# Mutational analysis of a nanobody designed against a halobacterial cobalamin biosynthesis protein

## The starting design

The target was a cobalamin biosynthesis protein from Halobacteria, possibly a single domain of it, and the binder was a 120-residue nanobody. All structures and binding effects described here were inferred by computation, not observed in experiments.

Target sequence: MSDAISGLDAPDSLVEASPEAAYLWGRVAGDGHVDGDTVVVRAGEATAADRLAALFGATDIDRDRRVTEREYAHNTAVMRTSDEFTVRATTPVARQAAAAFGLPAAGETGGYRFDALTAHRRELLRGIVEGCGTVCYKSDANAVGISVVHDDRALLEAVQNHLDAVVVDAPYGGVNQTSSGGYWFGVADDAGPALGEWLYDGVDDSGLFAPQRRQKIESSIRRVRGGGDE

Starting nanobody sequence: QVQLQESGGGLVQPGGSLRLSCAASGSIDGILFMGWYRQAPGKQREQVATITFTGRTKYADSVKGRFTISRDNAKNTVYLQMNSLKPEDTAVYYCNADYPTSSNSLQDSWGQGTQVTVSS

Predicted starting complex, target first:
């Protein structure tokens, strides 16, 4: 089963510290929730959804693809599909992770007790940024913008605390409200390339990443270097 | 700067459907979210629906279950599918995008609006 889905092996435990647990619960914090025995996590691409599903192992997993444009079946081989996927796992691990890491139910504020995952801070932050982060090339500044946006201010404050502890110097702005009532902050533009490289260093060996999100950060860094003339 | 162009408005009977589109162009990298707002004559502009870069949605209570917002990140386009339209949905619908200009500054952009009229 796991070999057919993504080639990822589920860890022995999702509630003990591991790169897999840090990445998964980072993704759930960024774009998911925990409610009772159910974990919900979203992804914007099929490969990322498959990898997240594989991390739950032999649990009851439902995977919904949401169509945002109608697919027109036709006599060509071209199909248009939604880039939105929801992975829903029913497992006792859900309650255990909510208790261990302070992961909230939908619409609630979490405690985000990620201190237990600090040995895997890179994977934790990668998961969170993939879940609720925006990465872009900023042509006016010739910089890489990394921003985090979420309805739960407490999550953003937890991310800032972890950024203070990483080996990369990644200054950031204060947590402020958006026009829609959520919260956001950005990493300083000149710190984006180093942080982005650090977030994805070594990731090919683990498979703990969303390919399109990685491609976005790499292309943005390449544009800074190409446009900046070393 | 981000430039936004709405389309898809029009006149429709109660119970009918419309699909609004909003295409973003210009310096579109880094958009945090896009959304739809509406303003009826004599009323304040109100949020209808928003969607983040990752697909997380919010809806006004008055449209939940009837309207669906979606985003095609490859096309930088946001859609609003409006079903079961009511005369109370009559308004100018505006597309909006928020994007950061620094680590602690947001800028928003607005389209010029598209009229939706629900009348028998």
């Amino acid at each position: 089963m796991s070999d057919a889905i993504s080639g990822l092996d589920a860890p022995d435990s999702l509630v003990e510290a591991s790169p897999e647990a840090a990445y998964l619960w980072g993704r759930v914090a960024g774009d998911g929730h925990v409610d009772g025995d159910t974990v919900v996590v979203r992804a914007g691409e099929a490969t990322a959804a498959d990898r997240l599903a594989a991390l739950f192992g032999a649990t009851d997993i439902d995977r919904d693809r949401r169509v945002t444009e109608r697919e027109y079946a036709h006599n060509t081989a071209v199909m248009r599909t939604s880039d939105e996927f929801t992975v829903r796992a029913t497992t006792p691990v859900a309650r255990q992770a909510a208790a261990a890491f302070g992961l909230p139910a939908a619409g609630e504020t979490g405690g985000y007790r990620f201190d237990a995952l600090t040995a895997h801070r890179r994977e934790l932050l990668r998961g969170i940024v993939e879940g609720c982060g925006t990465v872009c090339y900023k042509s006016d500044a010739n910089a890489v913008g990394i921003s985090v946006v979420h309805d739960d201010r407490a999550l953003l404050e937890a991310v800032q605390n972890h950024l203070d502890a990483v080996v990369v110097d990644a200054p950031y702005g204060g947590v402020n409200q958006t026009s829609s009532g959520g919260y956001w902050f950005g990493v300083a533009d000149d710190a984006g390339p180093a942080l982005g490289e650090w977030l994805y260093d070594g990731v090919d060996d683990s498979g703990l990443f969303a390919p399109q999100r990685r491609q976005k950060i790499e292309s943005s860094i390449r544009r800074v270097r190409g446009g900046g003339d070393e | 700067q981000v430039q936004l162009q709405e389309s898809g408005g029009g006149l429709v009977q109660p119970g009918g459907s419309l699909r609004l589109s909003c295409a973003a162009s210009g310096s579109i990298d880094g958009i945090l979210f896009m959304g739809w707002y509406r303003q009826a004559p004599g009323k304040q502009r109100e949020q209808v629906a928003t969607i983040t870069f990752t697909g997380r949605t919010k809806y006004a209570d008055s449209v939940k279950g009837r309207f669906t917002i979606s985003r095609d990140n490859a096309k930088n386009t946001v859609y609003l599918q409006m079903n079961s339209l009511k005369p109370e949905d009559t308004a100018v619908y505006y597309c909006n995008a928020d994007y950061p200009t620094s680590s602690n500054s947001l800028q928003d952009s607005w389209g010029q609006g598209t009229q939706v009229t629900v009348s028998s």

Residues are numbered sequentially along each chain, without an antibody numbering scheme. Mutations always refer to the nanobody.

All three binding loops (CDRs) engaged the target. Target W184, on a strand, was surrounded by L32 of CDR1 and by P100 and L106 of CDR3. Beside it, nanobody F33 lay against target T178 and S180, nanobody D98 hydrogen-bonded to target S179, and nanobody S103 paired its backbone with that of target G186. In CDR2, F53 rested against target R213. Salt bridges joined nanobody D29 to target K216 and nanobody K58 to target D151.

Each variant was built on the current lead, initially this design, and compared with it.

## CDR1 and CDR2 near the target's S180 and E84 loops

K58R left predicted affinity essentially unchanged and was not retained. Arginine preserved this CDR2 position's salt bridge with target D151 and added a hydrogen bond to the backbone of target S180. Either positive side chain appeared to serve.

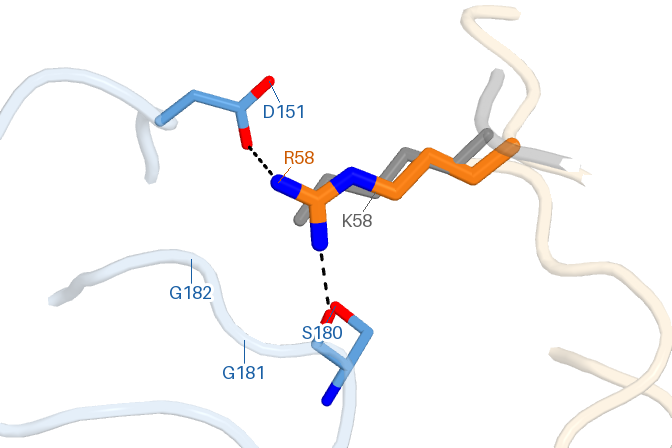
K58R beside target D151, S180, G181 and G182, with the old side chain in gray, the new one in orange and target residues in blue. Each close-up shows one of several predicted models, with close polar atoms joined by dashes; a bond that most other predictions lack is treated as absent in the text.

F33S was predicted to improve binding and became the current lead. The phenylalanine had covered target T178 and S180, whereas serine only grazed S180. Contacts appeared elsewhere, between nanobody T50 and target S180, nanobody F53 and target C132, and nanobody D29 and target K216. The bulky ring may have crowded the target's small polar residues and kept the neighboring surfaces from settling together.

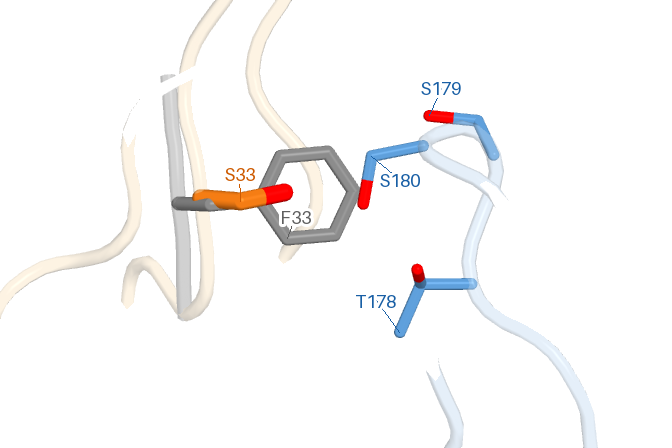
F33S with target T178, S179 and S180.

G55H produced neither a predicted gain nor a loss, and the lead stood. Where glycine had made no lasting contact, histidine in CDR2 lay against target D83 and E84 and hydrogen-bonded to the D83 backbone. Framework D72 also came near target D83, and repulsion between these acids may have offset any benefit.

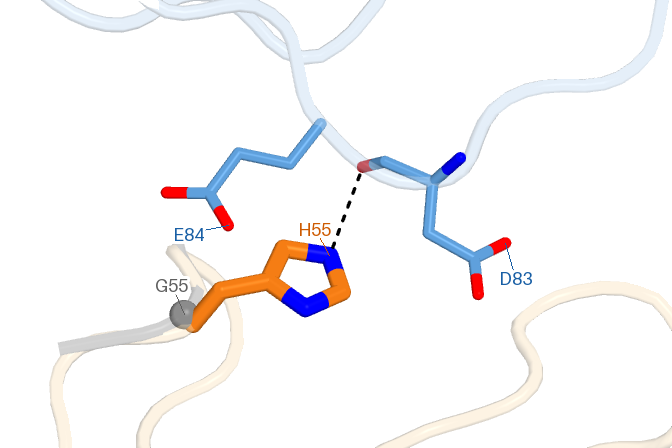
G55H with target D83 and E84.

F53S/G55H/T101S scored level with the current lead and was set aside. F53 had rested on target C132, G133, T134 and V149, a patch that serine exchanged for a hydrogen bond to T134. H55 lay against target E84, and position 101 gave up a faint contact with target K138. The nanobody shifted, and its L32 lost contact with target V149. The aromatic ring at 53 thus seemed dispensable, at least in this combination.

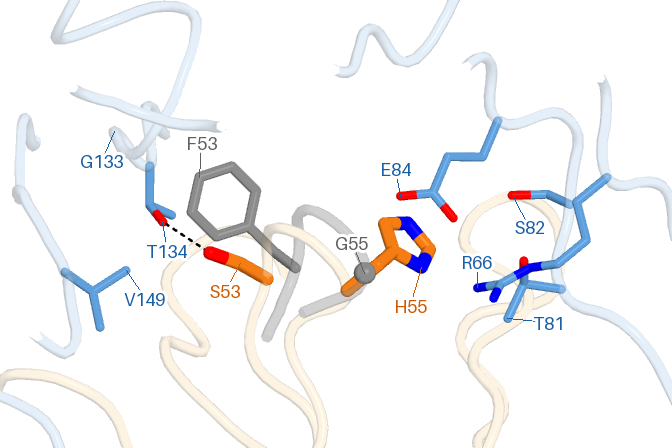
F53S and G55H with target R66, T81, S82, E84, G133, T134 and V149.

## CDR3 over target T178 and W184

T101I/S105G/L106V caused a large predicted loss and was discarded. L106 had spanned target T178 and W184, but the shorter valine reached only W184. I101 made no lasting contact, and G105, like the serine before it, only brushed W184. Nanobody D98 gained contact with target T178, while nanobody D29 lost its packing against target K216. Poorer coverage by valine and a more flexible loop with glycine were both plausible causes, but neither was tested alone.

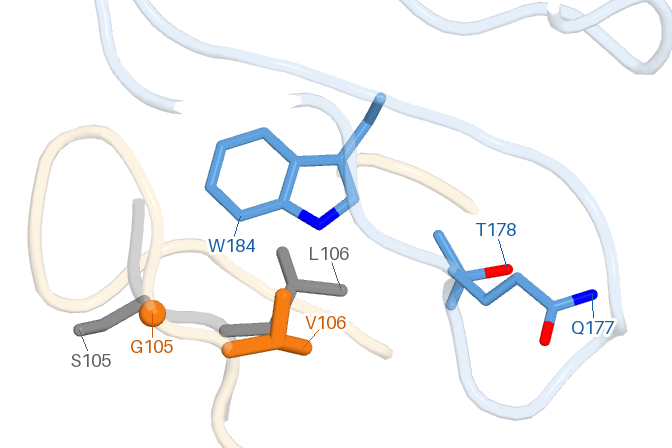
L106V and S105G with target Q177, T178 and W184.

## CDR1 and CDR2 along target G131 to C136

With G30I/G55D/Q107E, predicted affinity rose, and all three mutations were carried forward. G30 had scarcely reached target T134 and C136, whereas isoleucine laid a nonpolar side chain against both. D55 lightly touched target R42, R66 and E84, and position 107 remained out of contact.

The nanobody also shifted. Its D29 left target C136 and the K216 salt bridge for target K138, its T54 backbone hydrogen-bonded to target R42, and its D98 met target T178. Filling the space over T134 and C136 was a reasonable explanation, although the contribution of I30 could not be separated from the other changes.

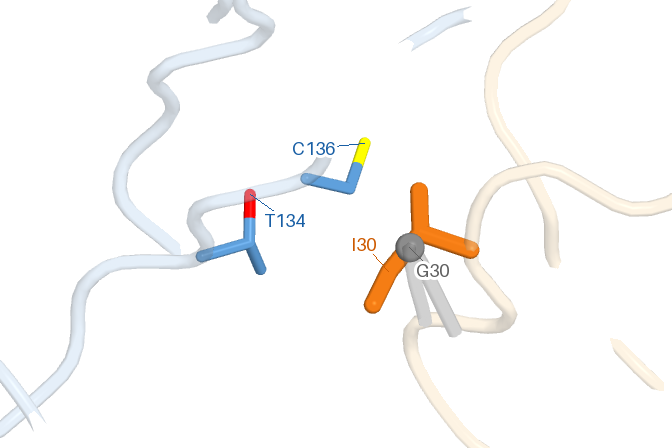
G30I with target T134 and C136.

T54N was predicted to stabilize the complex and joined the current lead. Asparagine kept the hydrogen bond from the CDR2 backbone to target R42 and added one to the backbone of target G131, while neighboring F53 made contact with target C132. The amide extends farther than the threonine hydroxyl, which probably let it reach the target's main chain and anchor the loop.

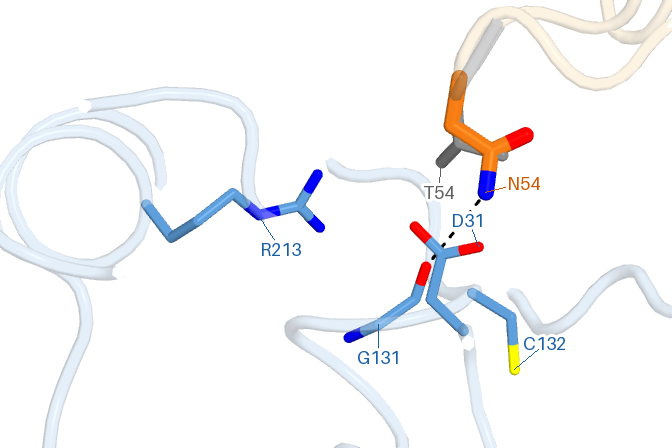
T54N with target D31, G131, C132 and R213.

## The surroundings of target W184

P100V made no appreciable difference to predicted binding and was not kept. Valine lay against target W184 as proline had, but the surrounding hydrogen bonds rearranged. Those from nanobody K58, S103 and N104 to target S180, G186 and N176, respectively, were lost. Instead, nanobody N104 bonded to target K138 and V187, and nanobody D98 to target S180. The exchange appeared roughly even.

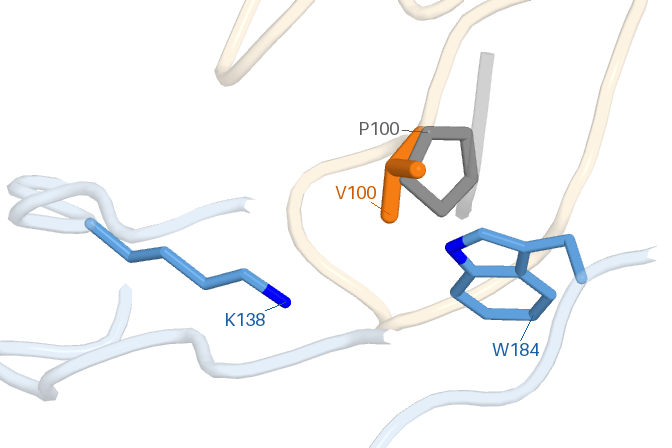
P100V with target K138 and W184.

S105T was likewise neutral by the score, leaving the lead in place. Serine had only skimmed target N176 and W184, and threonine only skimmed W184, so the extra methyl group found little to engage. A new salt bridge between framework D72 and target R80 brought no evident benefit.

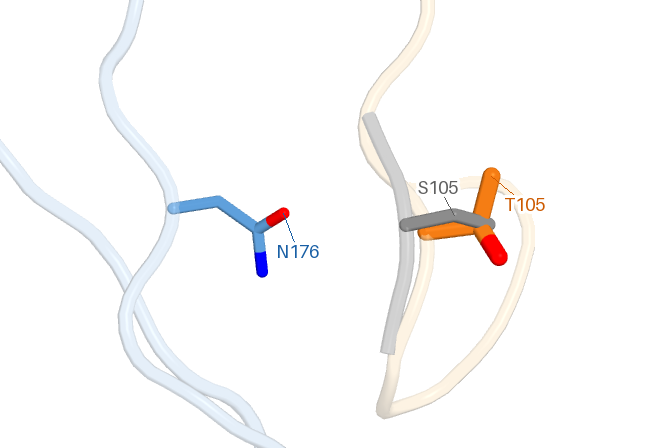
S105T with target N176.

L32Q was predicted to impair binding and was rejected. Leucine had sat against target W184. Glutamine kept that contact, reached target T134 and V149, and hydrogen-bonded to T134, although nanobody D98 lost contact with target T178. Despite touching more of the target, the polar amide may have paid more for shedding water beside tryptophan and valine than its hydrogen bond returned.

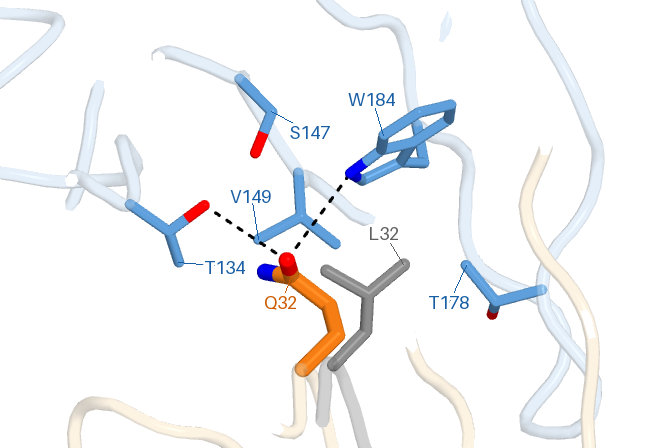
L32Q with target T134, S147, V149, T178 and W184.

For S102G, predicted affinity held steady, and the lead was unchanged. Serine had made only marginal contact with target W184, and glycine was similarly marginal to W184 and K138. Nanobody S103 and N104 lost their backbone hydrogen bonds to target G186 and N176. New contacts may have compensated, including nanobody N104 against target G173 and a hydrogen bond from nanobody D98 to target S180.

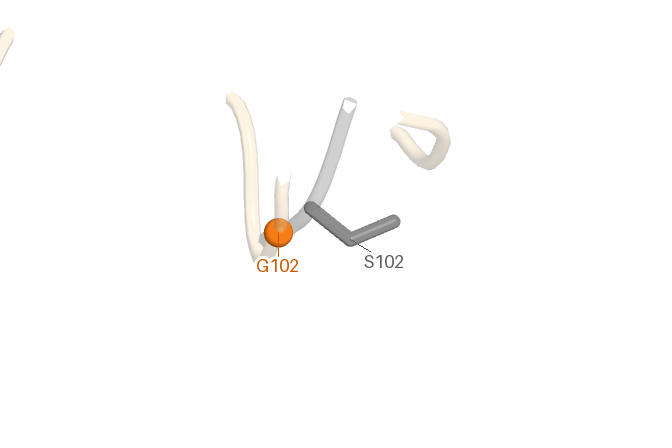
S102G, with no target residue near enough to be drawn.

## CDR2 and CDR3 on either side of the site

F53Y/D55E/L106F was far inferior by the score and was dropped. Tyrosine retained only T134 of the target patch that F53 had covered. D55 had lain near target E84 and bonded through its backbone to target R42, whereas E55 merely grazed target S82. F106 kept leucine's contacts with target N176, T178 and W184 and added Q177. Hydrogen bonds from nanobody N54 to target G131 and from nanobody N104 to target N176 disappeared, while nanobody S27 gained one to target D140.

The larger side chains may have disturbed the fit of both loops, but no single mutation could be blamed. Reduced packing at 53 seemed an incomplete explanation, since the F53S combination had been tolerated.

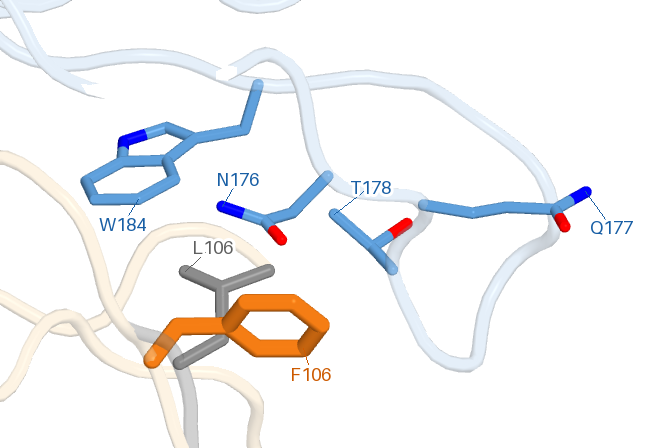
L106F with target N176, Q177, T178 and W184.

## The CDR1 and CDR3 margins

I30V had no clear effect on predicted binding, so isoleucine stayed. Valine contacted the same target residues, T134 and C136, suggesting that the smaller branched side chain was enough to cover them.

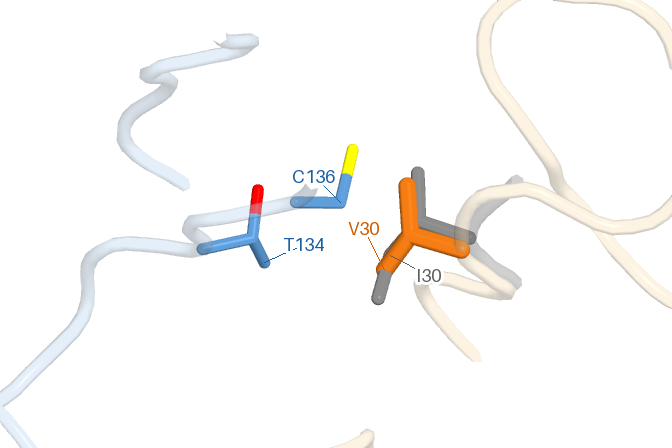
I30V with target T134 and C136.

P100R also matched the current lead by the score and was not adopted. Arginine kept proline's contact with target W184, formed a salt bridge with target D189, and hydrogen-bonded to target S147 and the I146 and V187 backbones. However, it brought a positive charge near target K138, and CDR1 lost the contacts of D29 with K138 and of I30 with T134 and C136. These costs may have canceled the new polar interactions.

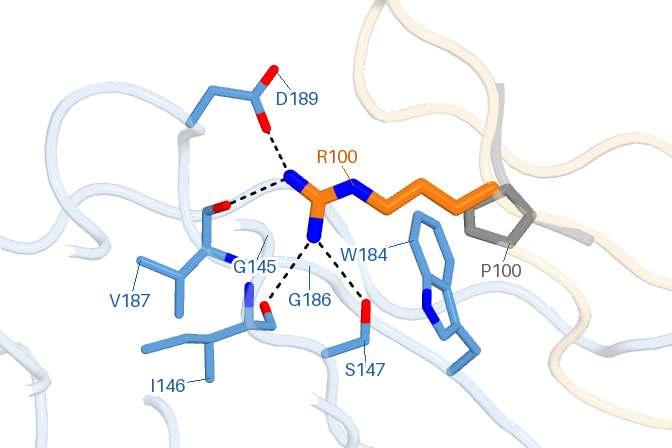
P100R with target G145, I146, S147, W184, G186, V187 and D189.

S105N left the predicted stability of the complex about the same and was not retained. Asparagine, like threonine, kept only a glancing contact with target W184, consistent with a peripheral position.

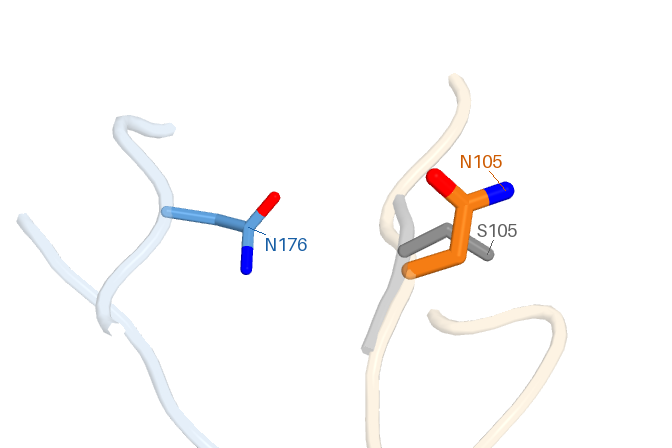
S105N with target N176.

## The final design

The best design overall carried G30I/F33S/T54N/G55D/Q107E. It showed a large predicted gain over the starting design, and its interface was modeled with confidence.

Final nanobody sequence: QVQLQESGGGLVQPGGSLRLSCAASGSIDIILSMGWYRQAPGKQREQVATITFNDRTKYADSVKGRFTISRDNAKNTVYLQMNSLKPEDTAVYYCNADYPTSSNSLEDSWGQGTQVTVSS

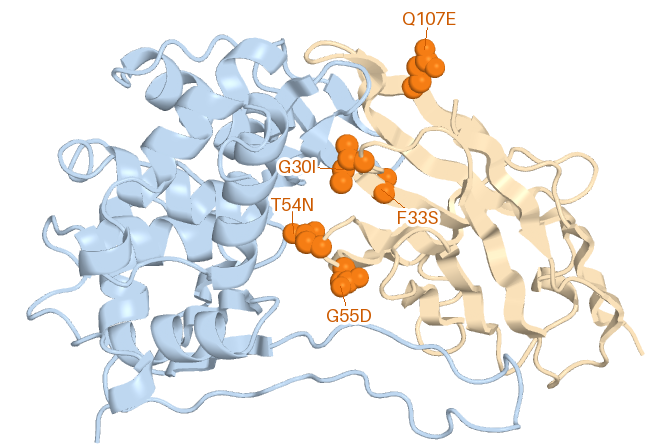
The final complex, with the target in pale blue, the nanobody in pale orange and side chains that differ from the start as orange spheres.

## What the predictions favor

The modeled interface centered on target W184 and its neighboring strands, covered by nanobody L32, P100 and L106. The predictions favor nonpolar leucine over glutamine at 32, while 100 accepted proline, valine or arginine. Leucine is the prudent choice at 106, because both large predicted losses replaced it, although always alongside other mutations.

Around this core, they favor small serine over phenylalanine at 33, facing target S180, and asparagine at 54, reaching the target G131 backbone. Isoleucine or valine suited position 30 over target T134 and C136, though the predicted gain from I30 was shared with D55 and E107. Lysine or arginine at 58 paired with target D151. Salt bridging from nanobody R56 to target D31 and hydrogen bonds from nanobody Y37, D98 and D108 to target S179 also held the final model together, but these positions were never varied. F53 covered target C132 to T134 and V149 without appearing essential, and single substitutions at 102 and 105 mattered little.

The predictions argue against an aromatic ring at 33, a polar amide at 32, and the combined enlargement of 53, 55 and 106. Added contacts alone were a poor guide, since several variants gained hydrogen bonds or salt bridges with no predicted improvement in binding.